# Editing an antibody Fv against ribosomal protein S13

## The starting design

The starting design is an antibody Fv of 230 residues, modelled against a sequence from ribosomal protein S13 of Endopterygota. All structures and binding effects described here are predicted by computation, not measured in the laboratory.

Target sequence: MKAMGLAPDLPEDLYYLIKKAVAMRKHLERNRKDKDSKFRLMLVESRIHRLTRYYKTKSVLPPNWKYESSTASALVA

Starting design: VH: EVKLDETGGGLVQPGRPMKLSCVASGFEFTIYTMNWVRQSPEKGLEWVAQITHILFGLETYYSDSVKGRFTISRDDSKSSVYLQMNNLRVEDMGIYYCTGSNFGREYWGQGTSVTVSS VL: DVVMTQTPLSLPVSLGDQASISCRSSQSVLARNGTNYLRWYLQKPGQSPKVLIYKASNRASGVPDRFSGSGSGTDFTLKISRVEAEDLGVYFCSQGLYYPITFGGGTKLEIK

Binder residues carry the prefix HC (heavy chain) or LC (light chain), and unprefixed residues belong to the target. Numbering is sequential along each chain and follows no antibody scheme.

The light chain lies mainly along the target's N-terminal loop, from Ala3 to Leu6. HC Phe56 rests among Pro8, Asp9, Leu10, Leu61, Pro62 and Trp65, while HC Ile54 and HC Leu55 meet the C-terminal helix. On another helix, HC Glu28 forms a salt bridge with Lys19, and HC Arg105 forms one with Glu12.

## Trial 1: HC Asn102 to Gln

With HC Asn102 to Gln, in CDR-H3, the design is a better predicted binder and becomes the running best. Asparagine only grazes Asp9 and Leu10, whereas glutamine packs against both and hydrogen-bonds to the Leu10 backbone. The extra methylene probably brings the amide within reach.

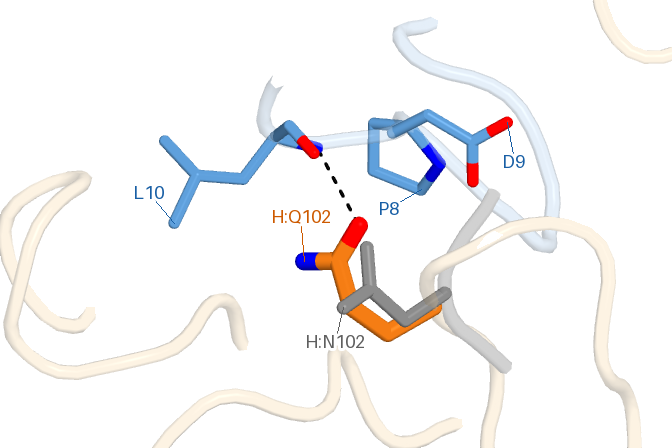
HC Asn102 to Gln beside Pro8, Asp9 and Leu10, with the old side chain gray, the new one orange and target residues blue. In every panel, a dashed line is a polar contact in that particular model; only those that persist from model to model count as bonds in the text.

## Trial 2: HC Phe103 to Pro

Predicted binding is far weaker after HC Phe103 to Pro, and the edit is dropped. The phenyl ring lies against Leu10, Glu12 and Tyr15, but the variant has no reliable pose. Proline removes that broad surface and constrains the CDR-H3 backbone, and either could be responsible.

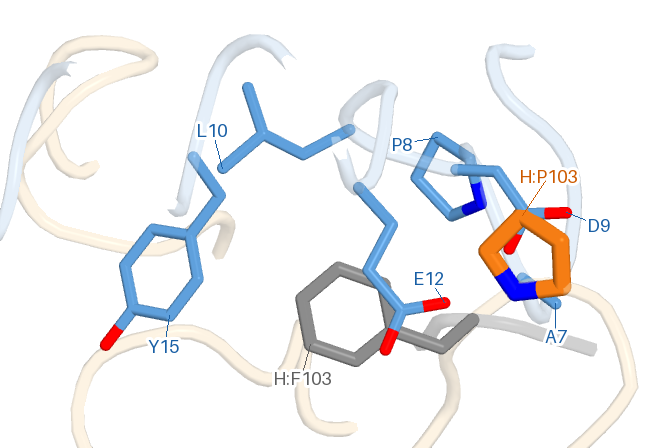
HC Phe103 to Pro near Leu10, Glu12 and Tyr15, overlaid on the earlier pose.

## Trial 3: HC Ile54 to Gln and HC Leu55 to His

Combining HC Ile54 to Gln with HC Leu55 to His gives a much poorer predicted binder, which is discarded. The original CDR-H2 pair covers Thr71, Ala72 and Leu75, and the variant cannot be placed with confidence. Polar groups may suit this largely nonpolar face badly, though the edits cannot be judged separately.

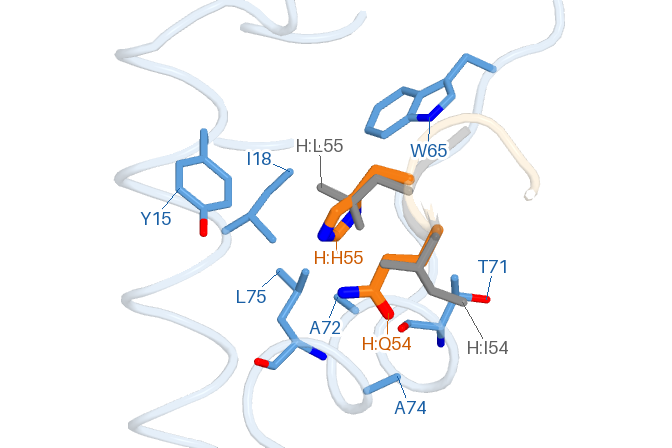
HC Ile54 to Gln and HC Leu55 to His near Trp65, Thr71, Ala72 and Leu75, overlaid on the earlier pose.

## Trial 4: HC Glu28 to Arg and LC Gly96 to Ala

The modelled interaction gets weaker with HC Glu28 to Arg and LC Gly96 to Ala, so neither is kept. In CDR-H1, arginine still lies against Tyr15, but its hydrogen bond goes to Tyr16 instead, and the Lys19 salt bridge gives way to neighbouring positive charges. The alanine, in CDR-L3, touches Leu6 and moves a backbone hydrogen bond there from Gly5. Charge repulsion is the likelier cause, but it is not isolated.

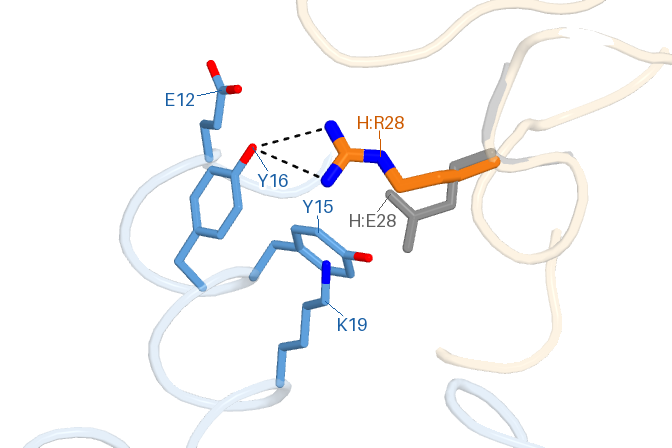
HC Glu28 to Arg among Glu12, Tyr15, Tyr16 and Lys19.

## Trial 5: HC Ile54 to Val

HC Ile54 to Val leaves predicted binding about the same and is not adopted. The shorter side chain trades contact with Thr71 for contact with Leu75, suggesting some latitude in how an aliphatic residue meets this helix.

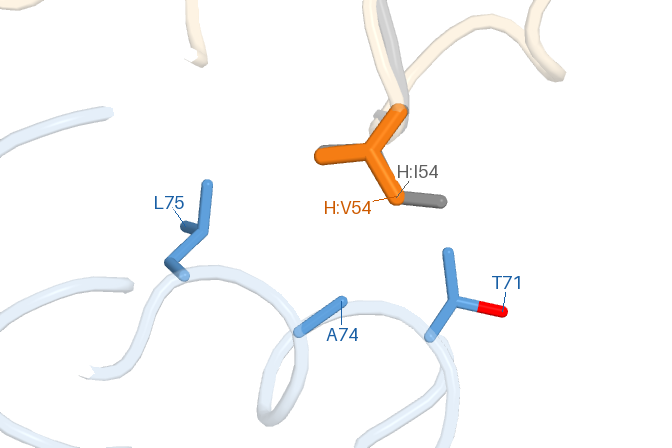
HC Ile54 to Val beside Thr71, Ala74 and Leu75.

## Trial 6: HC Gln102 to Trp and HC Gly104 to Gln

HC Gln102 to Trp with HC Gly104 to Gln makes the modelled interaction much weaker, and the running best stands. The original residues hydrogen-bond to the Leu10 backbone and to Asp9, respectively, whereas the variant finds no dependable pose. Both edits add bulk, which may crowd a loop lying so close to the target.

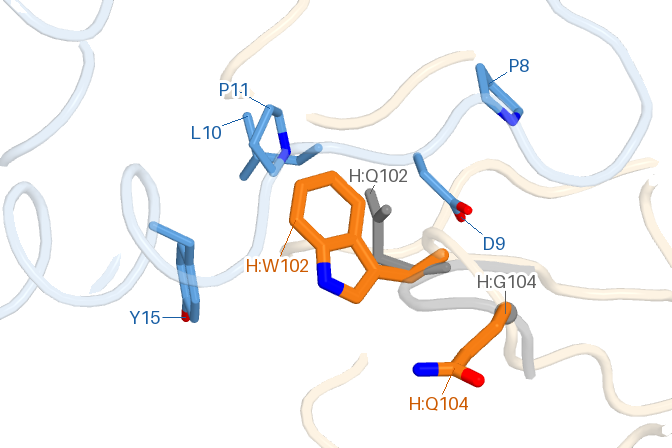
HC Gln102 to Trp and HC Gly104 to Gln near Asp9 and Leu10, overlaid on the earlier pose.

## Trial 7: HC Gln50 to Thr and HC Phe103 to Arg

The variant carrying HC Gln50 to Thr and HC Phe103 to Arg is a far poorer predicted binder and is set aside. Its placement is uncertain. HC Gln50 only brushes Gly5 and Leu6, so suspicion falls on the lost ring, for which arginine may be no substitute even with Glu12 nearby.

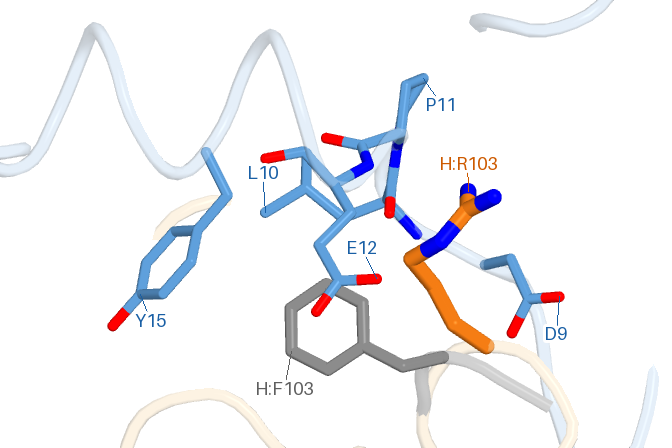
HC Phe103 to Arg near Leu10, Glu12 and Tyr15, overlaid on the earlier pose.

## Trial 8: LC Tyr98 to Gln and LC Tyr99 to Ser

After LC Tyr98 to Gln and LC Tyr99 to Ser, predicted binding is stronger, and both edits enter the running best. Glutamine packs on Lys2, which its predecessor scarcely reaches, and serine meets Leu6 where tyrosine met Lys2.

The pose also shifts. LC Ala31 gains contact with Met4 and LC Arg32 hydrogen-bonds to the Met1 backbone, while HC Ile54 slips off Thr71 and LC Gly96 loses its bond to Gly5. Removing the bulky CDR-L3 rings may let the target's N-terminus settle against CDR-L1, though neither edit can take the credit alone.

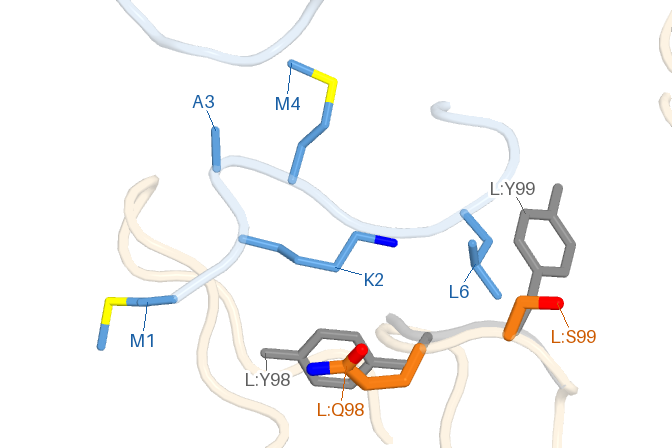
LC Tyr98 to Gln and LC Tyr99 to Ser beside Met1, Lys2 and Leu6.

## Trial 9: HC Phe56 to Leu

HC Phe56 to Leu weakens the modelled interaction and is not retained. Phenylalanine nestles among Pro8, Leu10, Leu61 and Trp65, while leucine merely skims Ala7, Pro8 and Trp65. The heavy chain gains contacts elsewhere, but CDR-L1 loses some with the N-terminus. Leucine appears too small, or the wrong shape, for this hydrophobic pocket.

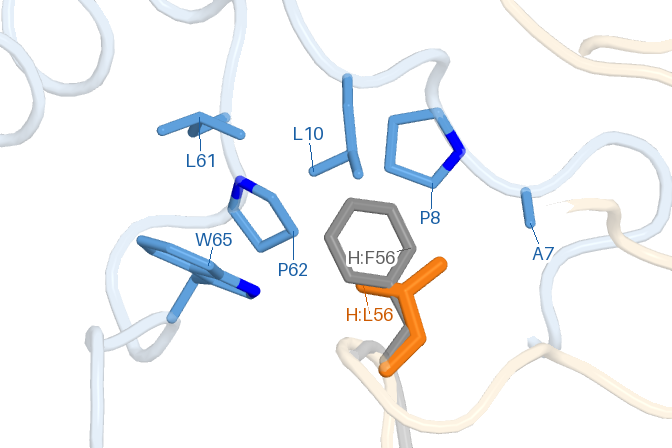
HC Phe56 to Leu among Pro8, Leu10, Leu61 and Trp65.

## Trial 10: LC Gly96 to Met

Predicted binding is essentially unchanged by LC Gly96 to Met, so glycine stays. Either residue makes a backbone hydrogen bond with Leu6, although LC Leu97 loses its bond to Lys2 in the variant. The position seems to work through its main chain.

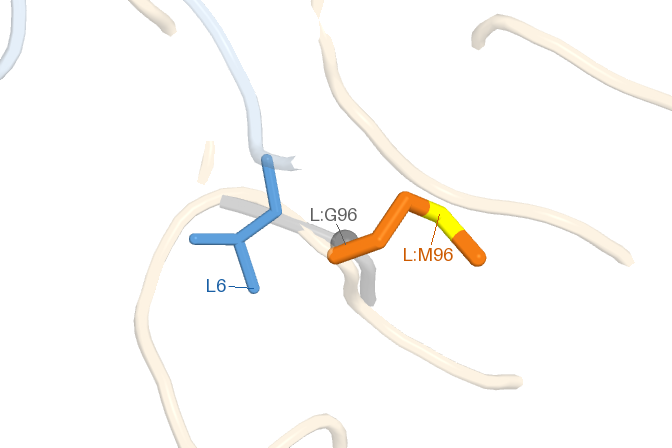
LC Gly96 to Met beside Leu6.

## Trial 11: HC Ile54 to Tyr and LC Asn33 to Met

Pairing HC Ile54 to Tyr with LC Asn33 to Met yields a much poorer predicted binder, and both are dropped. No trustworthy pose emerges. The isoleucine makes only glancing contact, but the asparagine, in CDR-L1, hydrogen-bonds to the backbones of Ala3 and Ser59. Methionine lacks the amide for that bridge, although the tyrosine's bulk could also contribute.

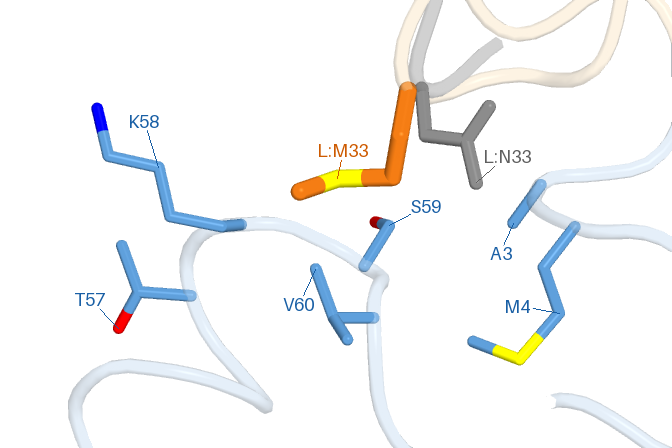
LC Asn33 to Met near Ala3 and Ser59, overlaid on the earlier pose.

## Trial 12: HC Thr33 to Ser and HC Leu55 to Ile

With HC Thr33 to Ser and HC Leu55 to Ile, the modelled interaction gets far weaker, and the running best is unchanged. Serine loosens the contact with Ala7. Isoleucine keeps Leu75 and the backbone hydrogen bond to Trp65, but packs on Leu10 and Trp65 in place of Tyr15 and Ala72. Shape may matter here, yet these modest changes do not fully explain so large a loss.

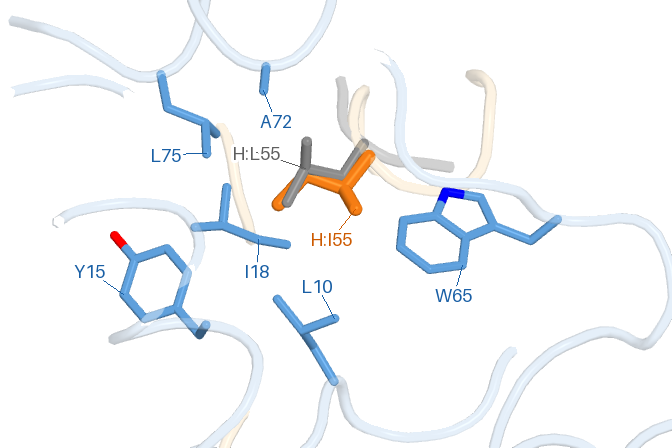
HC Leu55 to Ile among Leu10, Tyr15, Trp65, Ala72 and Leu75.

## Trial 13: LC Gln98 to Val

LC Gln98 to Val gives a comparable predicted binder and is not carried forward. Valine makes only faint contact with Lys2 and Leu6, so the glutamine's closer packing on Lys2 seems dispensable.

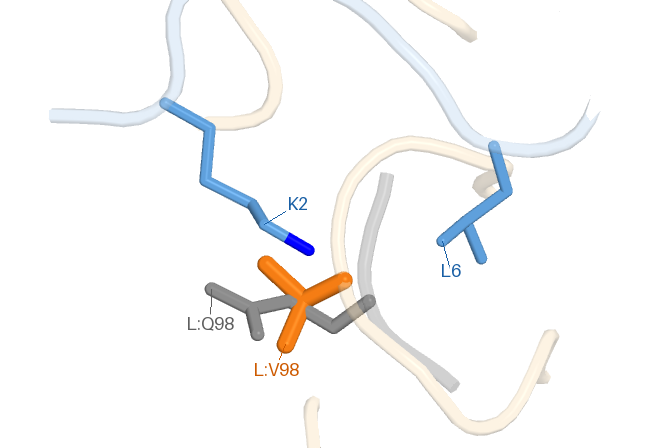
LC Gln98 to Val beside Lys2 and Leu6.

## Trial 14: HC Leu55 to Gln and LC Leu97 to Phe

Predicted binding becomes much weaker under HC Leu55 to Gln and LC Leu97 to Phe, and the pair is rejected. The heavy-chain leucine covers Tyr15, Ala72 and Leu75, and the light-chain leucine lies against Lys2. The variant has no convincing pose. A polar group on the hydrophobic patch is a plausible cause, as in trial 3, but the new ring may share the blame.

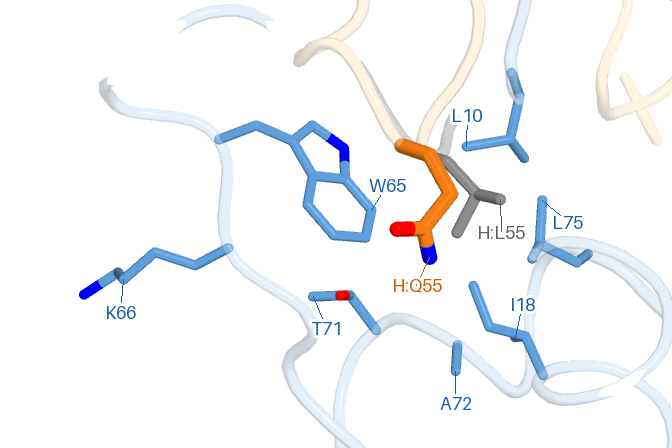
HC Leu55 to Gln near Trp65, Ala72 and Leu75.

## Trial 15: HC Ile31 to Tyr and HC Gly104 to Asn

HC Ile31 to Tyr together with HC Gly104 to Asn makes a far poorer predicted binder, and neither is adopted. The pose changes: tyrosine sits on Ala74 and Leu75, where isoleucine touched Tyr15, and asparagine has no lasting contact to replace the glycine's backbone bond to Asp9. Either larger side chain might force this rearrangement.

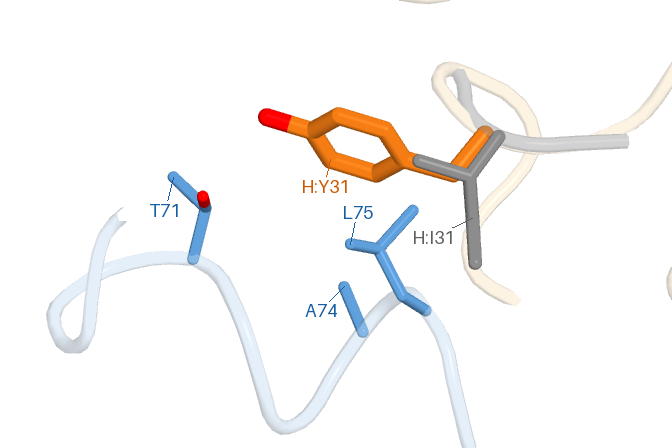
HC Ile31 to Tyr near Thr71, Ala74 and Leu75, with the old binder overlaid on the new pose.

## Trial 16: HC Thr30 to Ile and HC Ile54 to Leu

The modelled interaction gets stronger with HC Thr30 to Ile and HC Ile54 to Leu, and this variant becomes the running best. Both original residues barely reach the C-terminal helix. HC Ile30 now packs on Ala74 and Leu75, HC Leu54 on Thr71 and Leu75, and HC Ile31 gains Leu10. Fuller hydrophobic cover around Leu75 probably explains the gain, which belongs to the pair.

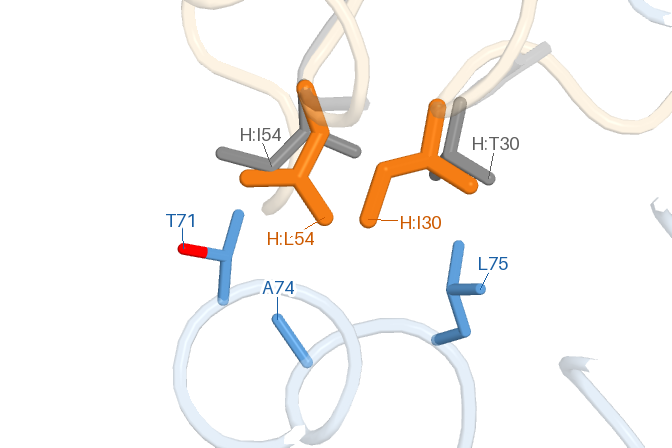
HC Thr30 to Ile and HC Ile54 to Leu beside Thr71, Ala74 and Leu75.

## The final design and what the target favors

The best design overall carries HC Thr30 to Ile, HC Ile54 to Leu, HC Asn102 to Gln, LC Tyr98 to Gln and LC Tyr99 to Ser. It is a far better predicted binder than the start, with a confidently modelled interface.

Final design: VH: EVKLDETGGGLVQPGRPMKLSCVASGFEFIIYTMNWVRQSPEKGLEWVAQITHLLFGLETYYSDSVKGRFTISRDDSKSSVYLQMNNLRVEDMGIYYCTGSQFGREYWGQGTSVTVSS VL: DVVMTQTPLSLPVSLGDQASISCRSSQSVLARNGTNYLRWYLQKPGQSPKVLIYKASNRASGVPDRFSGSGSGTDFTLKISRVEAEDLGVYFCSQGLQSPITFGGGTKLEIK

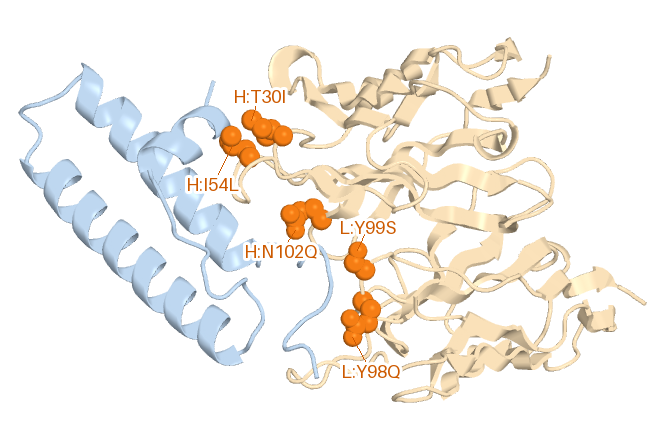
The final complex, with the target pale blue, the binder pale orange and side chains that differ from the start as orange spheres.

The predictions favor aromatic rings at HC 56, in the pocket by Trp65, and at HC 103, against Glu12 and Tyr15. Around Leu75 they favor aliphatic side chains at HC 30, HC 54 and HC 55. Polar contacts complete the interface: HC Gln102 and LC Asn33 reach the target's backbone, and HC Glu28 pairs with Lys19. Residues smaller than tyrosine at LC 98 and LC 99 are preferred as a pair, while LC 96 tolerates methionine and LC 98 valine.

The predictions argue against losing either heavy-chain ring. On the less certain evidence of paired edits, they also disfavor replacing HC Leu55 or LC Asn33, enlarging HC Gly104, and placing a positive charge beside Lys19.